The target was a t-SNARE coiled-coil homology domain-containing protein from Candidatus Kaiserbacteria.

Target sequence: MITDMDITKLKGVFALQADMQHGFREVGERFDQMDEKVDTIASAVGRIENAIDGLAGAIQDLRTENGAGTAHLLRHDRQIEALAVATKITLSH

Starting minibinder: SILRALQRATEALSQRLDAMDRELQRSLARLQGGGASDFTSEELERYRASARGILRAAARAVRRLRRPYRRAIS

In silico complex, binder last:
Amino acid sequence: MITDMDITKLKGVFALQADMQHGFREVGERFDQMDEKVDTIASAVGRIENAIDGLAGAIQDLRTENGAGTAHLLRHDRQIEALAVATKITLSH
Amino acid sequence: SILRALQRATEALSQRLDAMDRELQRSLARLQGGGASDFTSEELERYRASARGILRAAARAVRRLRRPYRRAIS
Repeated sequence: MITDMDITKLKGVFALQADMQHGFREVGERFDQMDEKVDTIASAVGRIENAIDGLAGAIQDLRTENGAGTAHLLRHDRQIEALAVATKITLSH
Repeated sequence: SILRALQRATEALSQRLDAMDRELQRSLARLQGGGASDFTSEELERYRASARGILRAAARAVRRLRRPYRRAIS
């Protein structure tokens, strides 16, 4: 014989099961969103590496063209620093 | 919750990467237009390592958080 108490217990079990299934789905959706954010980060890192490769190549080209010029620029930078010290002028970066 | 805190941290890291990308692109454009480089080669390699480190950290954190949950529902 099924009593009112038995029906109440069954309703409680079904409600708990539905809550657990909803909770699992919601957590799964949040992890899917996190996977998407990780993919976004990976894409940004790729763009950064491409930009760095472009800069590194351009710097290498300038250094190859201006080997003596690089030494010249370093000498001039030291001369500017010495002048600033002598005149108490602070060079900004 | 821990998951929401990770989501906020990951978004902040993504925004920092976007800012880094913009700065690198501006420096590249300036250099290609005849200007001076804003970066040394050593600084560029540190930026590369930092960006890769951010990706590894984000991926690891998501994996570590998912592992206990996956066991609970299996």

All structures and binding outcomes here were predicted computationally, not measured.

The L31K variant was predicted to bind much less strongly than the starting design, which stayed the running best. Binder Leu31, in the first helix, had rested against target Ala58, Ile59 and Leu62. With lysine, no reliable complex emerged, probably because this nonpolar patch offered nothing to balance a charge.

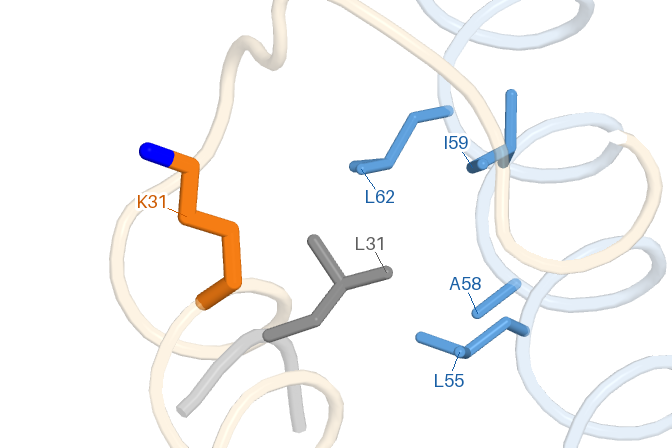
L31K overlaid on the earlier pose beside target Leu55, Ala58, Ile59 and Leu62, with the old side chain gray, the new one orange and the target blue. Only one of the repeated predictions is pictured each time, with dashes for its possible hydrogen bonds; the text follows the consensus of the predictions, so the two can differ.

Our model suggested that E11Q with L24W severely hindered recognition of the target, so neither was kept. In the first helix, Glu11 had formed a salt bridge with target Lys37, while Leu24 nestled among target Ile48, Ala51, Ile52 and Leu55. The variant's placement was uncertain. The lost charge, the bulky tryptophan or both could have been responsible.

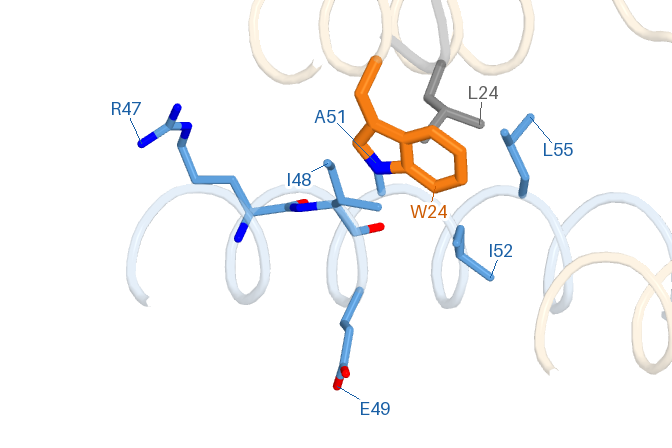
L24W overlaid on the earlier pose near target Ile48, Ala51, Ile52 and Leu55.

Evaluated R48H. This binder was predicted to bind far more weakly than the running best and was dropped. Arg48, in the second helix, had lain against target Glu49 and Ile52 and paired with target Asp53. Histidine, shorter and mostly neutral, presumably could not do both jobs, and no dependable pose was found.

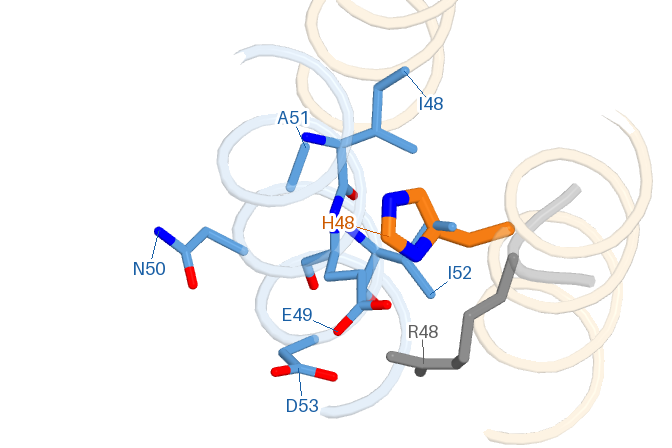
R48H overlaid on the earlier pose near target Glu49, Ile52 and Asp53.

L44F was a strongly affinity-reducing replacement in the modelled complex and was discarded. Leu44, in the second helix, had touched target Ile52 and Leu55. Phenylalanine kept the hydrophobic character yet gave no trustworthy complex, suggesting that shape mattered here too.

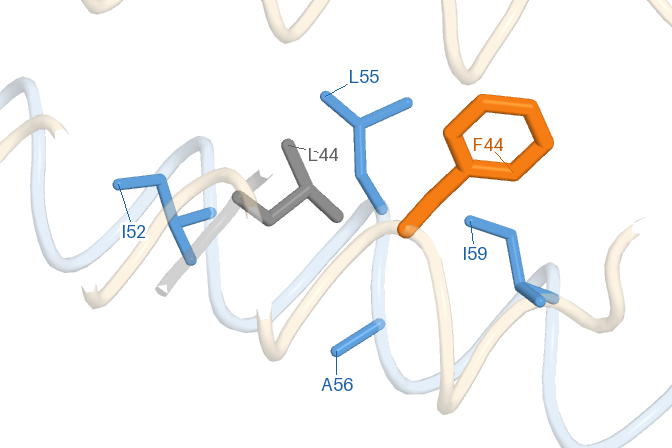
L44F overlaid on the earlier pose near target Ile52 and Leu55.

The S37E and L44G variant seemed, by prediction, to bind much less strongly than the running best and was set aside. Loop residue Ser37 had contacted target Ile59, so glutamate risked putting a charge against nonpolar surface. Glycine removed the side chain that met target Ile52 and Leu55 and may have loosened the helix. The pose became unreliable, and the two effects could not be separated.

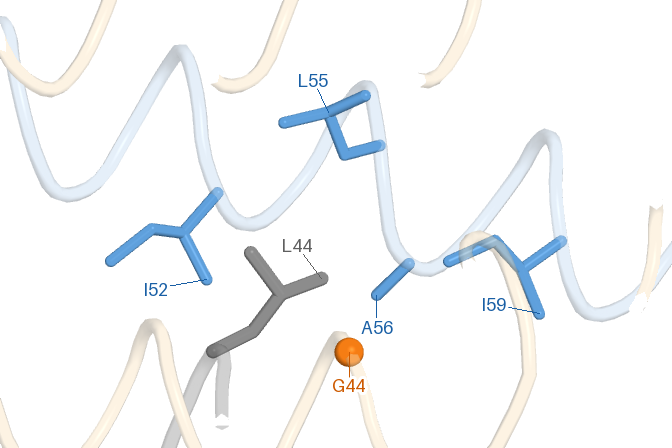
L44G overlaid on the earlier pose near target Ile52, Leu55 and Ile59.

Our model suggested that R52Y with L65I greatly hindered recognition, leaving the running best unchanged. In the second helix, Arg52 had made a salt bridge with target Glu49, and Leu65 had leaned on target Phe31. No convincing complex formed. Tyrosine lacked the charge and isoleucine branched closer to the backbone, so either might have contributed.

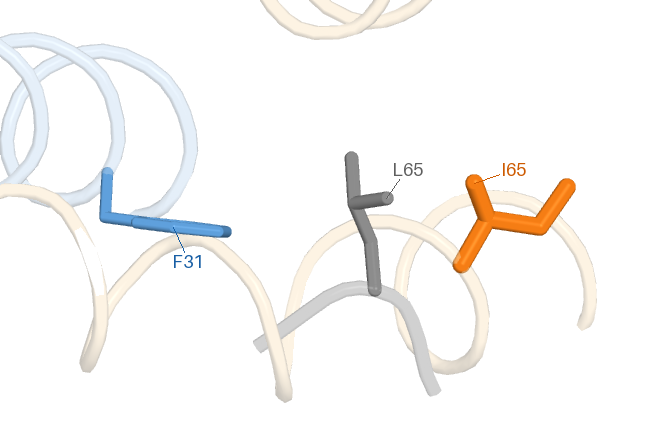
L65I overlaid on the earlier pose beside target Phe31.

Evaluated S41L. This binder was predicted to bind more strongly and became the running best. Ser41, early in the second helix, had made no lasting contact, whereas leucine reached target Ala56 and Ile59. Binder Arg48 also gained a salt bridge with target Glu49. Covering more nonpolar surface was the likely benefit.

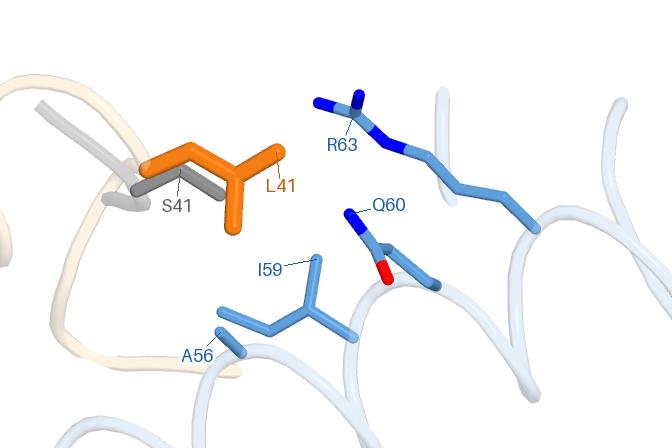
S41L near target Ala56, Ile59, Gln60 and Arg63.

In the computed complex, L28Y was roughly affinity-neutral and was not adopted. Leu28, in the first helix, had touched target Leu55, and tyrosine added target Gly54. Binder Leu41 picked up target Gln60, but binder Leu24 and Ser27 lost their packing against target Leu55. The gains and losses apparently cancelled.

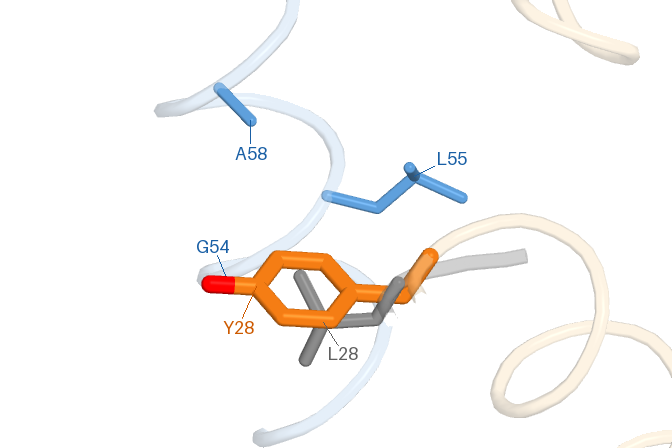
L28Y near target Gly54, Leu55 and Ala58.

The L44V variant was predicted to bind much less strongly than the running best and was dropped. Binder Leu44 had been contacting target Ile52, Leu55 and Ala56, but valine yielded no credible pose. Since the larger phenylalanine had also fared badly, the site seemed to need leucine's particular reach and shape.

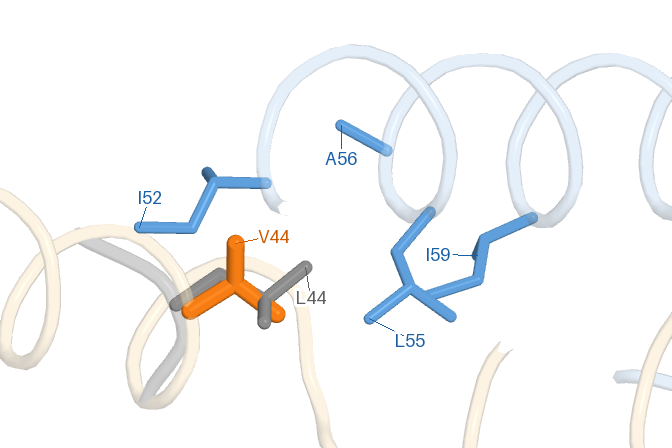
L44V overlaid on the earlier pose near target Ile52, Leu55 and Ala56.

Our model suggested that L44Q with R52Q sharply hindered recognition, and both were discarded. One glutamine put a polar amide where binder Leu44 had met target Ile52, Leu55 and Ala56. The other removed the charge that paired with target Glu49. The complex was poorly defined, and neither replacement could be singled out.

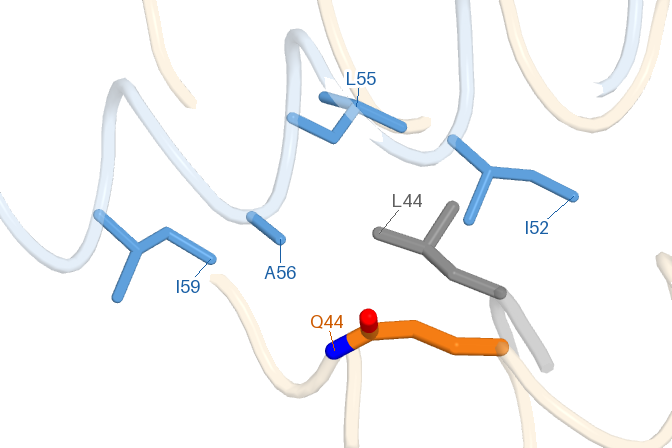
L44Q near target Ile52, Leu55, Ala56 and Ile59.

Evaluated Q7S with D21L. This binder was predicted to bind more strongly and became the running best, carrying S41L with it. In the first helix, Gln7 had rested on target Met34, while serine only grazed target Met34 and Lys37. Asp21 had paired with target Arg47, while leucine lay against that arginine and target Ile48.

Elsewhere, binder Tyr69 gained target Gly28, binder Asp18 lost its salt bridge with target Arg47, and binder Leu24 and Ser27 stopped packing against target Leu55. Hydrophobic contact may have outweighed the lost charge pairs, although neither replacement was tried alone.

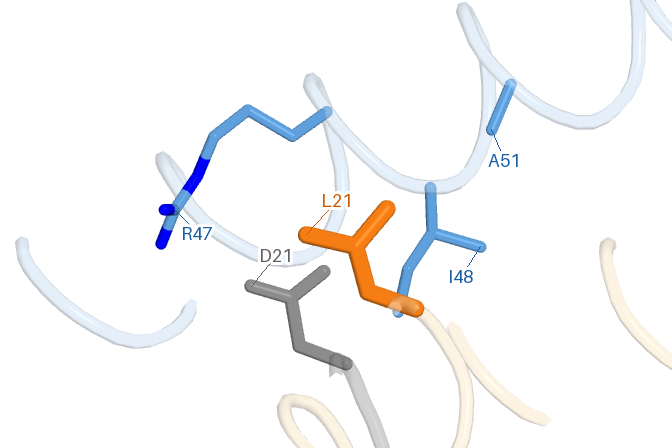
D21L near target Arg47, Ile48 and Ala51.

R4A with S27T was affinity-reducing in the modelled complex and was not kept. In the first helix, alanine removed the positive charge of Arg4 from near target Arg30 and made no steady contact. Thr27 pressed on target Leu55, which serine had only brushed, and binder Leu24 regained that leucine too. However, binder Phe39 lost it, and binder Tyr69 lost target Gly28. Any relief of repulsion was apparently insufficient.

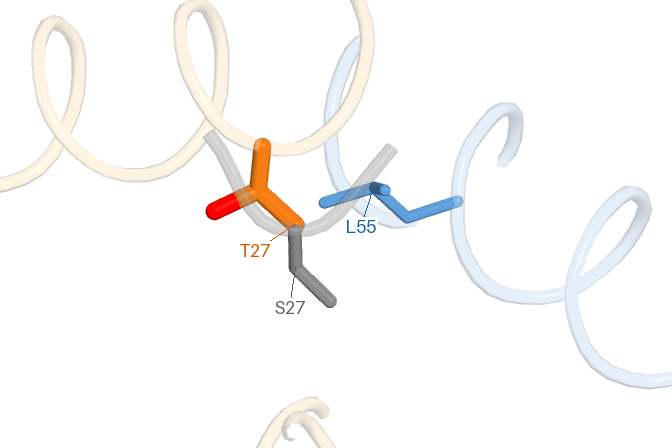
S27T beside target Leu55.

The E23A and Y47W variant was predicted to bind about as strongly as the running best, which was retained. Binder position 23 made no steady contact with either side chain, and either ring at position 47 only skimmed target Ile52. Binder Arg52 gained packing against target Glu49, while binder Tyr69 lost target Gly28. Both replaced positions seemed peripheral.

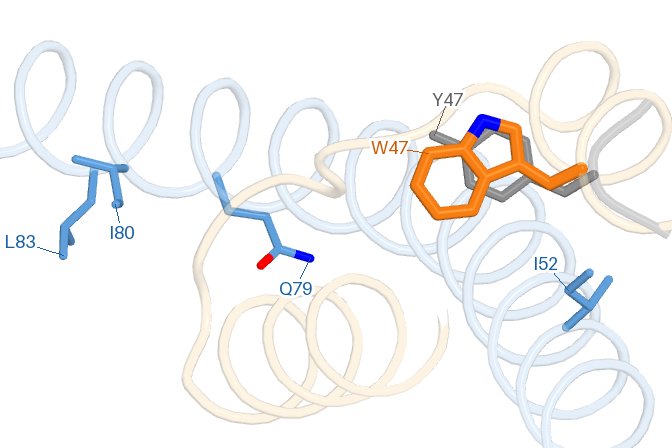
Y47W with target Ile52, Gln79, Ile80 and Leu83.

Our model suggested that S27T alone hindered recognition, so serine stayed. Binder Thr27 and Leu24 again engaged target Leu55, and binder Phe39 again lost it. Binder Leu44 also lost target Ile52. The extra methyl group may have won a local contact by displacing more useful ones, which could also explain the result with R4A.

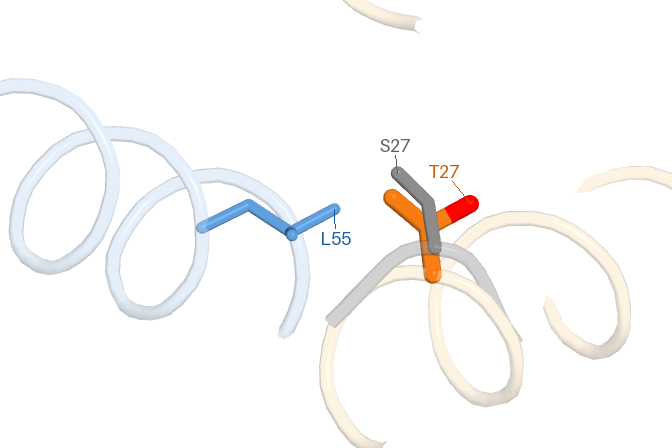
S27T on its own beside target Leu55.

Evaluated L55G. This binder was predicted to bind more weakly and was dropped. Binder Leu55, midway along the second helix, had covered target Ile41 and Ala42, whereas glycine scarcely reached target Ile41 and Val45. Binder Arg52 and Val62 gained packing against target Glu49 and Val38, respectively, while binder Tyr69 lost target Phe24. A gap in the interface and a more flexible helix were plausible costs.

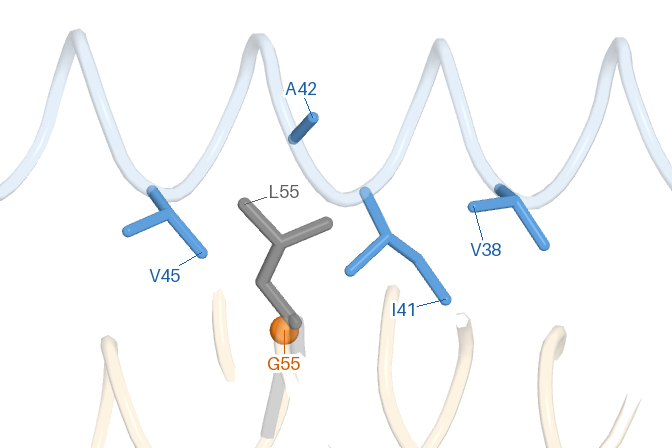
L55G near target Val38, Ile41, Ala42 and Val45.

A59I was affinity-enhancing in the computed complex and joined the running best. Alanine and isoleucine at this second-helix position both made only slight contact with target Val38, so the contacts did not explain the gain.

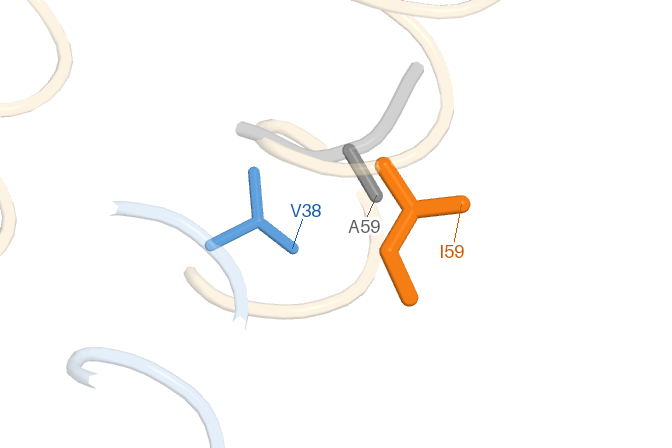
A59I beside target Val38.

The R48V variant was predicted to bind much less strongly than the running best and was discarded. Binder Arg48 had lain along target Glu49 and Ile52 and formed salt bridges with target Glu49 and Asp53. Valine, like histidine, left no reliable pose, pointing to a need for length and positive charge.

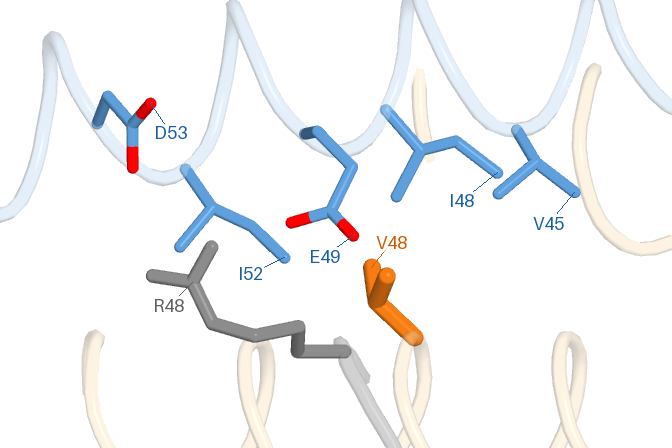
R48V overlaid on the earlier pose near target Glu49, Ile52 and Asp53.

The best design overall combined Q7S, D21L, S41L and A59I. It had a confidently modelled interface and was predicted to bind far better than the start.

Final minibinder: SILRALSRATEALSQRLDAMLRELQRSLARLQGGGASDFTLEELERYRASARGILRAAIRAVRRLRRPYRRAIS

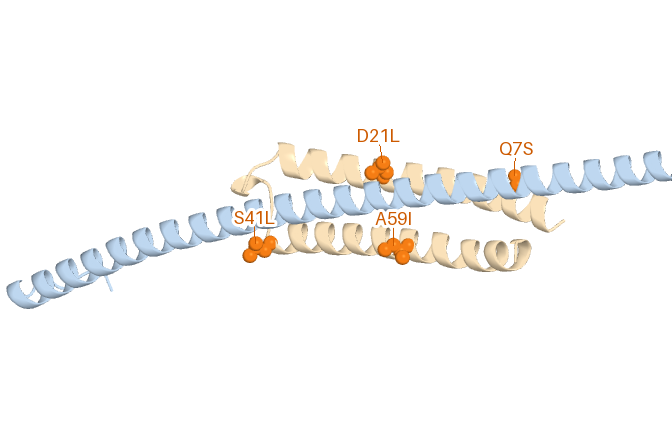
The final complex, with the target pale blue, the binder pale orange and the replaced side chains as orange spheres.

The predictions favored two binder helices covering the target's long hydrophobic stripe from Phe24 to Ile59. In the final model, the first helix had shifted along the target relative to the start. Its Leu17, Leu21, Leu24 and Leu31 covered the stretch from target Met34 to Leu55, while its Ser7 and Thr10 hydrogen-bonded to target Arg30 and its Asp18 paired with target Lys37.

On the second helix, the predictions favored leucine at 41 and 44 against target Ile52, Leu55, Ala56 and Ile59, leucine at 55 against target Ile41 and Ala42, and isoleucine at 59. Long, positive Arg48 suited target Glu49 and Asp53. Binder Arg52 and Arg66 supplied further salt bridges, and Leu65 and Tyr69 met target Phe31, though none of these four was tested alone.

The predictions argued against lysine at binder position 31, threonine at 27, glycine at 55, a larger or smaller substitute for Leu44, and shorter, uncharged substitutes for Arg48. They favored added hydrophobic contact where it reached open target surface and preserved the packing around Leu44 and the charge pairs of Arg48.